Biochemist: The target is a putative addiction module toxin of the RelE/StbE family from Magnetofaba australis, possibly a single domain of it. The binder is an antibody Fv.

Target: MIVKWLDSAIADLAEIRTYIAQDNPDAASMVADRIVQITDHLKDYPNIGKTSQISNARELVIAGIPYKLVYRVTSNTVEILTVFHTSRKPNP

Starting design: VH: QVKLVESGGGVVQPGRSLRLSCEASGFTFKNYNMHWVRQAPGKGLEWVAVIEFVKSQKYYADSVKGRFTISRDNSKNTVFMQMDSLRAEDTAVYYCHRDDFFDPDDPSYWGQGTLVTVSS VL: DIQMTQSPSTLSASVGDRVTITCRASQFIQDLLAWYQQKPGKAPKLLIYKASDLQSGVPSRFSGSGSETHFTLTISSLQPDDVATYYCQESEENPLTFGQGTKVEIK

Where does it sit?

Structural biologist: Across a helical surface running from Tyr19 to His41, the loop from Ile62 to Pro66, and neighbouring strands and loops. Numbering is sequential along each chain; H: and L: mark the antibody's heavy and light chains, and unprefixed residues are the target's. Every structure and outcome here is a model's prediction, presumably sensible but never measured.

Biochemist: Take H:Phe53→His. In CDR-H2, the phenylalanine lies against Ala27, Met30, Val31 and Ile65.

Structural biologist: That ranks far worse, and the model cannot place the antibody reliably. A smaller, more polar ring probably suits this hydrophobic patch poorly.

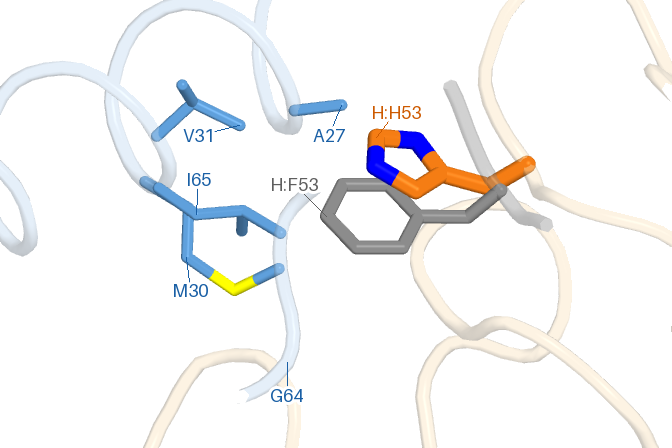
H:Phe53→His overlaid on the starting pose beside Ala27, Met30, Val31 and Ile65, with the old side chain gray, the new one orange and target residues blue. Throughout, dashed lines are the polar contacts of just the one model drawn; some don't hold up in repeat predictions, and the text doesn't count them.

Biochemist: And H:Lys55→Val? This CDR-H2 lysine hydrogen-bonds to Gln22 and the Tyr19 backbone, and forms a salt bridge with Asp23.

Structural biologist: It is predicted to bind much more weakly, with no dependable pose. Valine cannot make those polar links, which may matter in this background.

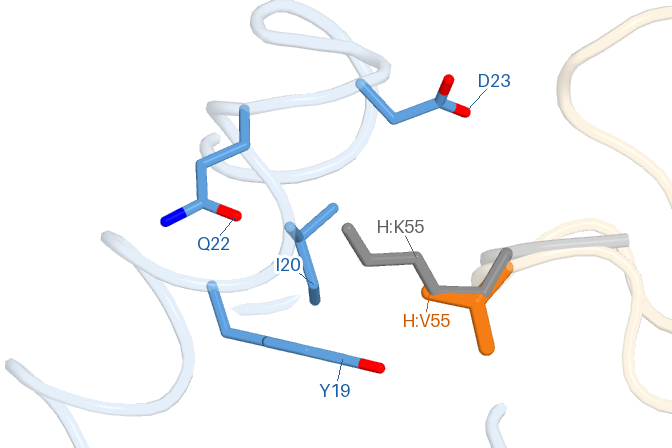
H:Lys55→Val beside Tyr19, Gln22 and Asp23.

Biochemist: What about H:Lys30→Arg with H:Val54→Leu? The CDR-H1 lysine touches Asn24, and the CDR-H2 valine meets Ile20 and Pro66.

Structural biologist: The ranking hardly moves. Arginine adds a hydrogen bond to Asn24, and leucine keeps the valine's partners. Both preserve the original chemistry, which may explain the tie. We keep the starting design.

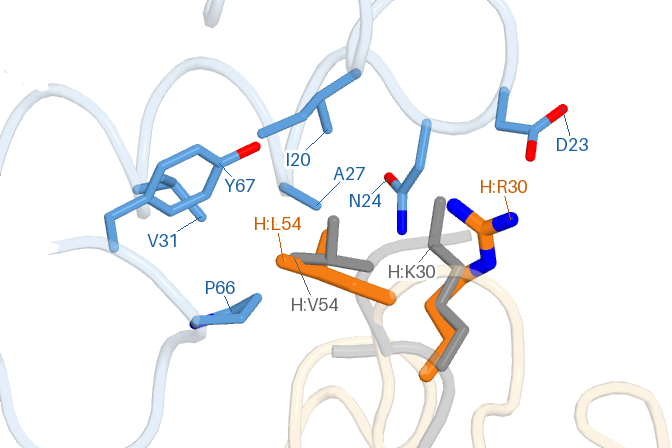
H:Lys30→Arg and H:Val54→Leu near Ile20, Asn24 and Pro66.

Biochemist: H:Asp99→Leu changes a CDR-H3 residue with no consistent target contact. What happens?

Structural biologist: It ranks better and becomes the working design. Leucine has no regular partner on the target either, so contacts don't explain the gain. An effect on the loop's shape or charge is conceivable.

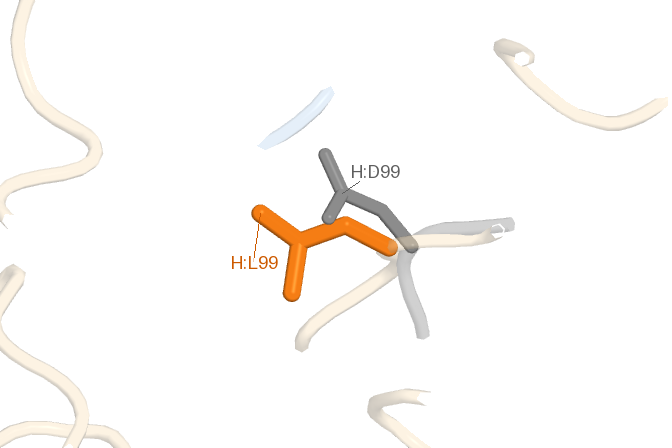
H:Asp99→Leu, with no target residue near enough to draw.

Biochemist: How does H:Val54→Leu fare alone, where valine touches Ile20 and Pro66?

Structural biologist: Predicted binding is essentially unchanged. Leucine also reaches Val31 and Ile65, but H:Lys55 loses its bond to the Tyr19 backbone and H:Phe101 leaves Ala63. Gains and losses may cancel, and valine stays.

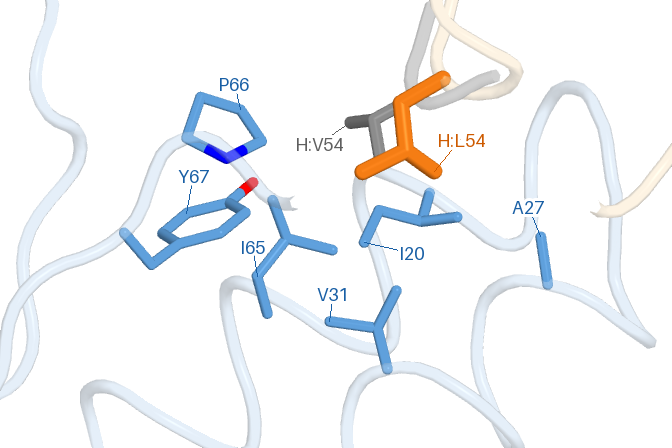
H:Val54→Leu among Ile20, Val31, Ile65 and Pro66.

Biochemist: Consider H:Asn31→Trp with L:Gln30→Leu. The CDR-H1 asparagine hydrogen-bonds to Asn24 and touches Met30. The CDR-L1 glutamine lies along Leu60 and Val61, bonding to the latter's backbone.

Structural biologist: The pair ranks much worse, leaving the pose uncertain. Each replacement removes a hydrogen-bonding amide, and tryptophan adds bulk, but either could be responsible.

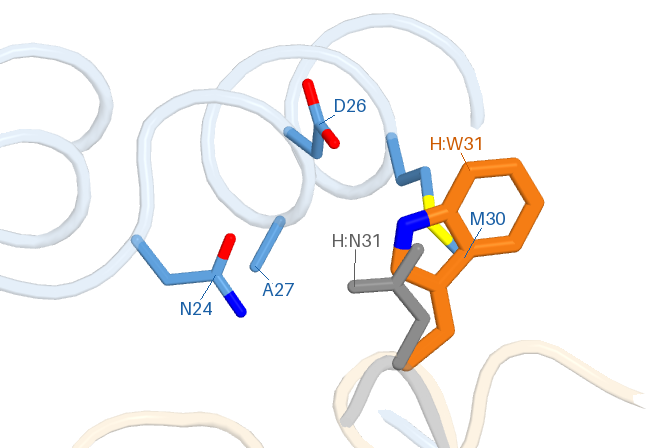
H:Asn31→Trp overlaid on the working design's pose near Asn24 and Met30.

Biochemist: And H:Asn31→Gln alone, at that same spot by Asn24 and Met30?

Structural biologist: It is predicted to weaken binding. Glutamine retains Met30 but loses the bond to Asn24. The extra methylene probably puts the amide out of register.

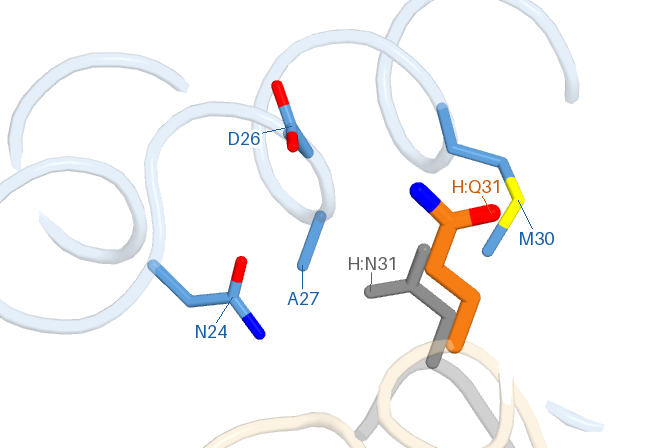
H:Asn31→Gln beside Asn24 and Met30.

Biochemist: What of H:Glu52→Ile in CDR-H2, where glutamate only grazes Pro66?

Structural biologist: That design ranks far worse. Isoleucine merely brushes Gly64, Ile65 and Pro66. Some contacts appear elsewhere, but H:Lys30 loses a salt bridge with Asp26, and H:Phe101 and H:Phe102 leave Ala63 and Ile62. Branching close to the backbone may disturb how the antibody seats.

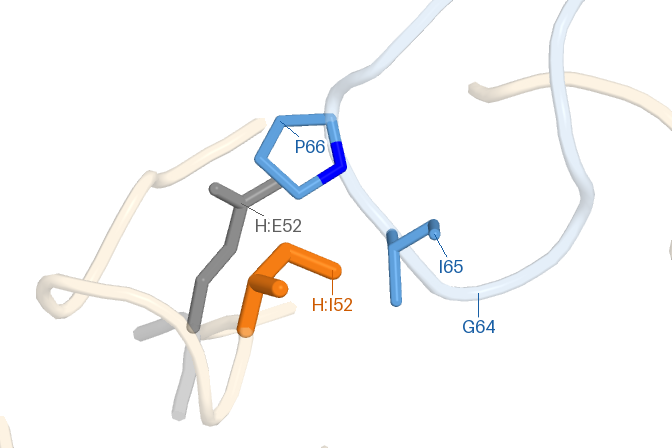
H:Glu52→Ile beside Gly64, Ile65 and Pro66.

Biochemist: H:Phe53→Trp enlarges the ring that rests on Ala27, Val31 and Ile65. How does it do?

Structural biologist: Much weaker binding is predicted. Tryptophan keeps those partners and reaches Met30 and Arg34, yet H:Phe101 comes off Ala63. The larger ring may push the neighbouring loop away, so touching more residues need not mean fitting better.

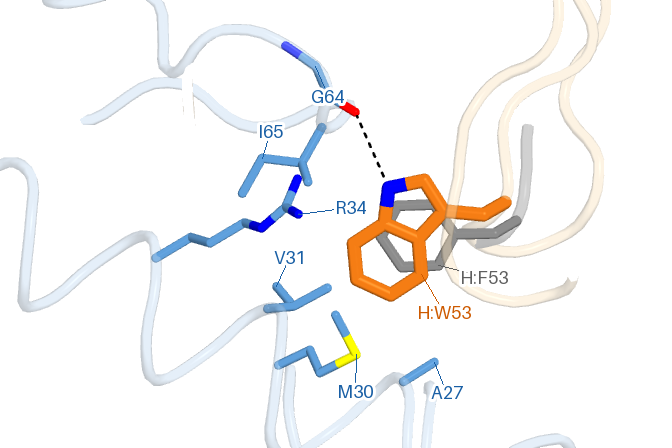
H:Phe53→Trp among Ala27, Met30, Val31, Arg34 and Ile65.

Biochemist: In CDR-L1, L:Phe28→Asp replaces a ring lying over Gly49 and Lys50. What follows?

Structural biologist: It ranks about level, and is not kept. Aspartate stays against Lys50, with a backbone hydrogen bond, while L:Glu92 gains a salt bridge to that lysine. Polar contacts seem to compensate for the ring.

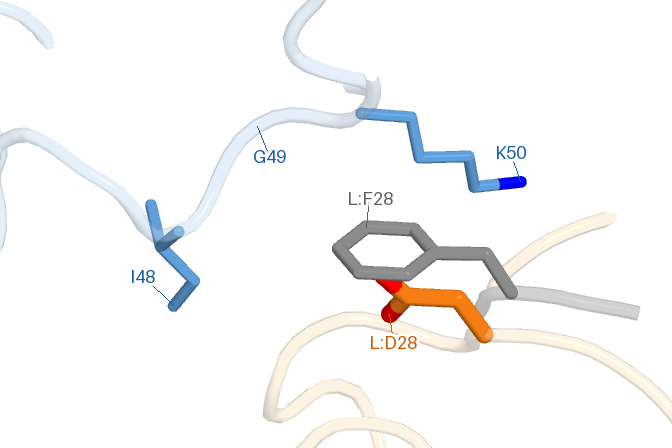
L:Phe28→Asp beside Gly49 and Lys50.

Biochemist: And H:Asp100→Trp, where the CDR-H3 aspartate forms a salt bridge with Arg34?

Structural biologist: That is predicted to weaken binding greatly. Tryptophan only skims Gly64, H:Asn33 loses its bond to the Gly64 backbone, and H:Phe102 leaves Ile62. Losing the charge pair and accommodating the bulk could both contribute.

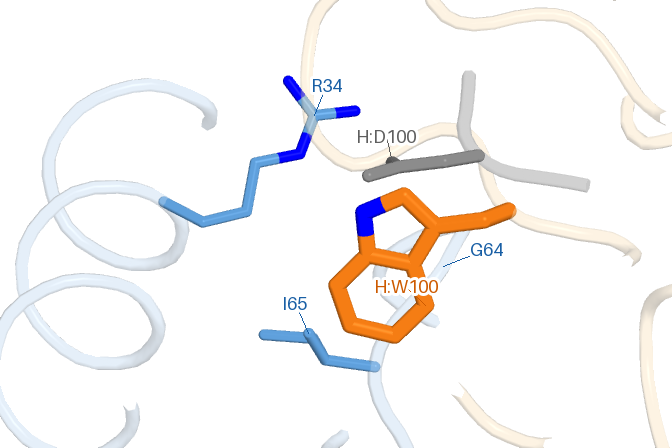
H:Asp100→Trp near Arg34 and Gly64.

Biochemist: What about H:Asp106→Tyr, also in CDR-H3, where aspartate has no lasting target contact?

Structural biologist: The ranking stays much the same. Tyrosine finds no partner either, presumably being too far away, and aspartate remains.

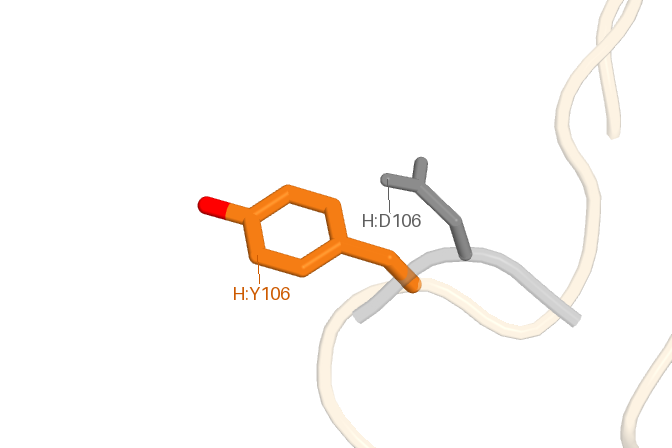
H:Asp106→Tyr, with no target residue close enough to show.

Biochemist: Take H:Asn33→Phe with L:Asp31→Val. The CDR-H1 asparagine hydrogen-bonds to the Gly64 backbone, and the CDR-L1 aspartate touches Ile48.

Structural biologist: Together they rank far worse, and no trustworthy pose emerges. Phenylalanine cannot supply that bond and may crowd the loop, although the valine could share the blame.

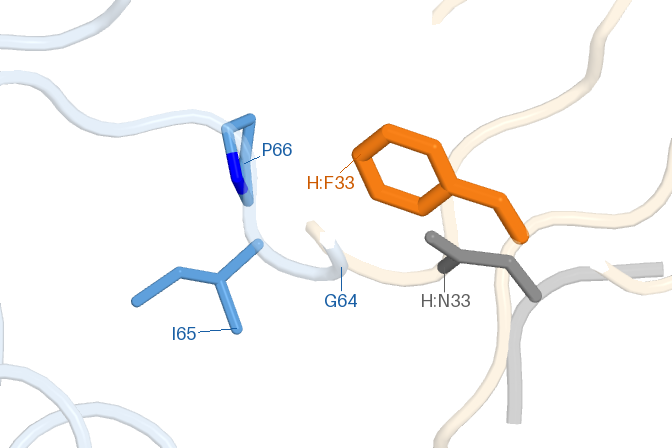
H:Asn33→Phe beside Gly64, Ile65 and Pro66.

Biochemist: How does H:Lys55→Val fare in the working design carrying H:Leu99? Here lysine touches Tyr19 and Asp23 and bonds to the Tyr19 backbone.

Structural biologist: Predicted binding holds about steady, and we keep lysine. Valine retains only Tyr19. The lysine here already lacks its Gln22 bond and Asp23 salt bridge, so perhaps there is less to lose. The earlier large drop evidently depends on background or reflects uncertainty in the prediction.

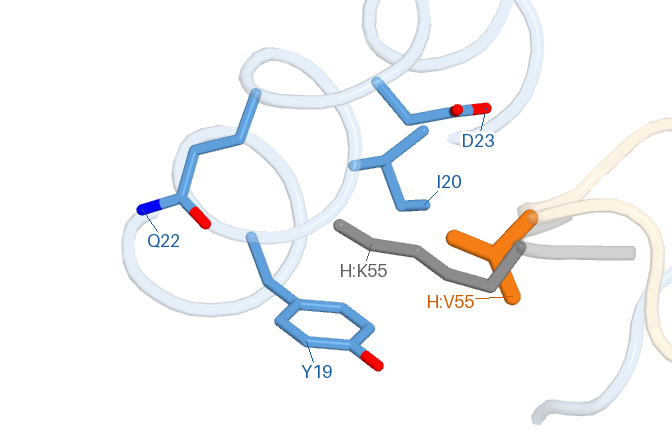
H:Lys55→Val near Tyr19, Ile20 and Asp23.

Biochemist: And L:Glu92→Tyr in CDR-L3, where glutamate lies against Val61?

Structural biologist: This one is predicted to bind more tightly, and it becomes the working design. Tyrosine has the same partner, so no new contact explains it. An aromatic ring plausibly covers valine's hydrophobic surface better than a charged side chain does.

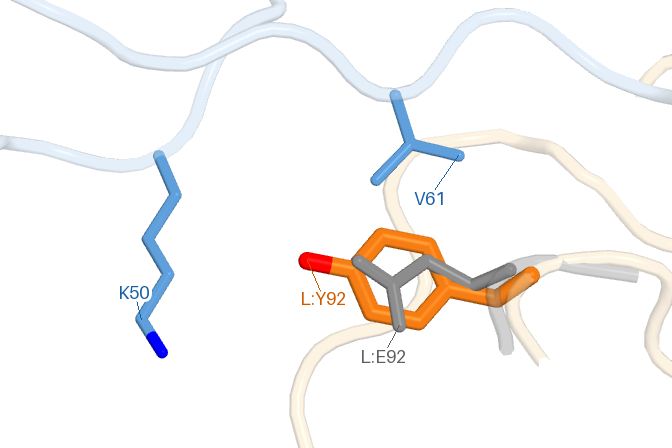
L:Glu92→Tyr near Lys50 and Val61.

Biochemist: What happens with H:Phe101→Lys, whose CDR-H3 ring rests on Ala63?

Structural biologist: It ranks much worse, and the antibody's placement becomes unreliable. A flexible, charged chain is probably a poor substitute against this nonpolar stretch of loop.

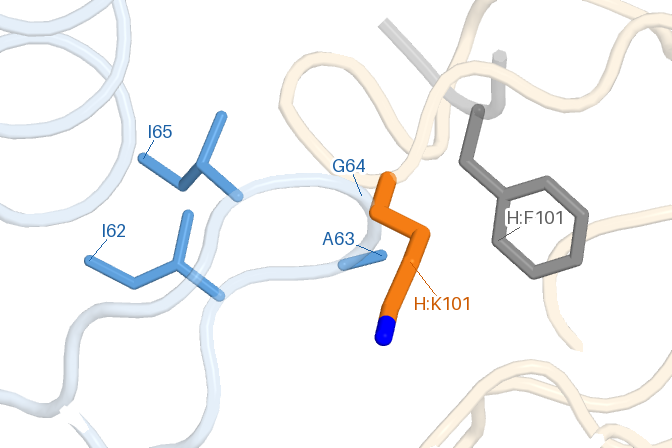
H:Phe101→Lys overlaid on the working design's pose beside Ile62, Ala63 and Gly64.

Biochemist: Consider H:Glu52→Met with H:Gln57→Glu, both in CDR-H2. The glutamate just brushes Pro66, and the glutamine has no regular target contact.

Structural biologist: The pair is predicted to strengthen binding, and both enter the working design. Methionine lies along Gly64, Ile65 and Pro66, while H:Glu57 touches Pro66 and hydrogen-bonds to His85. H:Phe53 gains Arg34, though H:Lys55 loses a salt bridge with Asp23. Flexible, unbranched methionine may fit where isoleucine does not, but neither replacement can be credited alone.

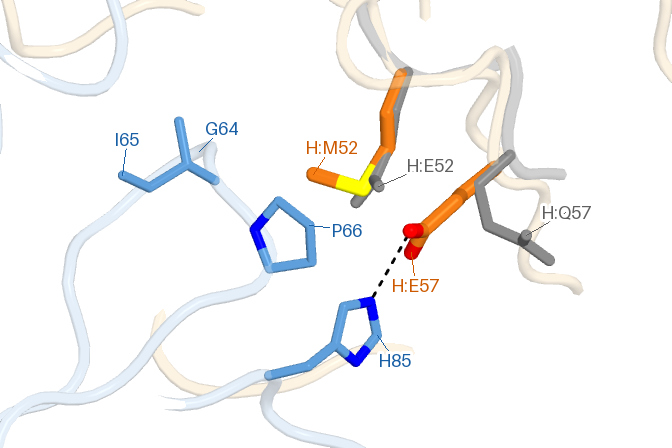
H:Glu52→Met and H:Gln57→Glu beside Gly64, Ile65, Pro66 and His85.

Biochemist: And H:Met52→Pro with H:Phe53→Tyr? Methionine covers Gly64 through Pro66, and phenylalanine meets Ala27, Met30, Val31, Arg34 and Ile65.

Structural biologist: That ranks worse and is dropped. Proline makes no consistent contact, tyrosine keeps only Ala27 and Val31, H:Lys55 leaves Tyr19, and H:Glu57 leaves Pro66. Proline's rigidity or tyrosine's hydroxyl could be shifting the loop.

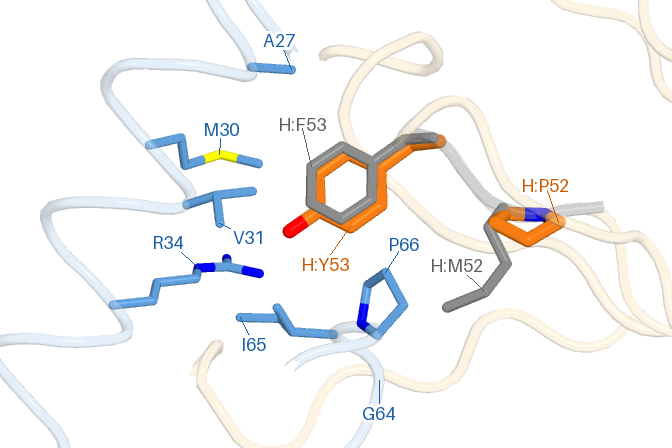
H:Met52→Pro and H:Phe53→Tyr near Ala27, Val31, Ile65 and Pro66.

Biochemist: Which design comes out best overall?

Structural biologist: The one carrying H:Asp99→Leu, L:Glu92→Tyr, H:Glu52→Met and H:Gln57→Glu. It ranks far better than the start, and its interface is predicted with confidence.

Final design: VH: QVKLVESGGGVVQPGRSLRLSCEASGFTFKNYNMHWVRQAPGKGLEWVAVIMFVKSEKYYADSVKGRFTISRDNSKNTVFMQMDSLRAEDTAVYYCHRLDFFDPDDPSYWGQGTLVTVSS VL: DIQMTQSPSTLSASVGDRVTITCRASQFIQDLLAWYQQKPGKAPKLLIYKASDLQSGVPSRFSGSGSETHFTLTISSLQPDDVATYYCQESYENPLTFGQGTKVEIK

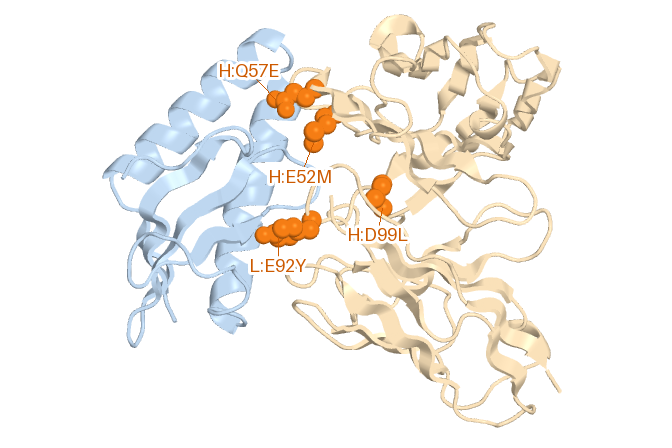
The whole final complex, with the target pale blue, the antibody pale orange and side chains that differ from the start as orange spheres.

Biochemist: So what does this target want from a binder?

Structural biologist: The predictions favor a well-fitted hydrophobic centre: H:Phe53 against Ala27, Met30, Val31 and Ile65, H:Phe101 on Ala63, and valine or leucine at H:54 by Ile20 and Pro66. Around it they favor H:Asp100 opposite Arg34 and a short amide at H:31. They also support keeping the backbone hydrogen bonds from H:Asn33 to Gly64 and L:Gln30 to Val61, though those positions change only in pairs.

Predicted gains come from L:Tyr92 over Val61, from H:Met52 and H:Glu57 together along the Gly64–Pro66 loop and His85, and, for unclear reasons, from H:Leu99. H:30, H:106 and L:28 look tolerant, while the evidence at H:55 is mixed. The predictions argue against a larger or more polar ring at H:53, isoleucine at H:52, lysine at H:101, and trading the small polar side chains that bond to the target for bulky aromatics.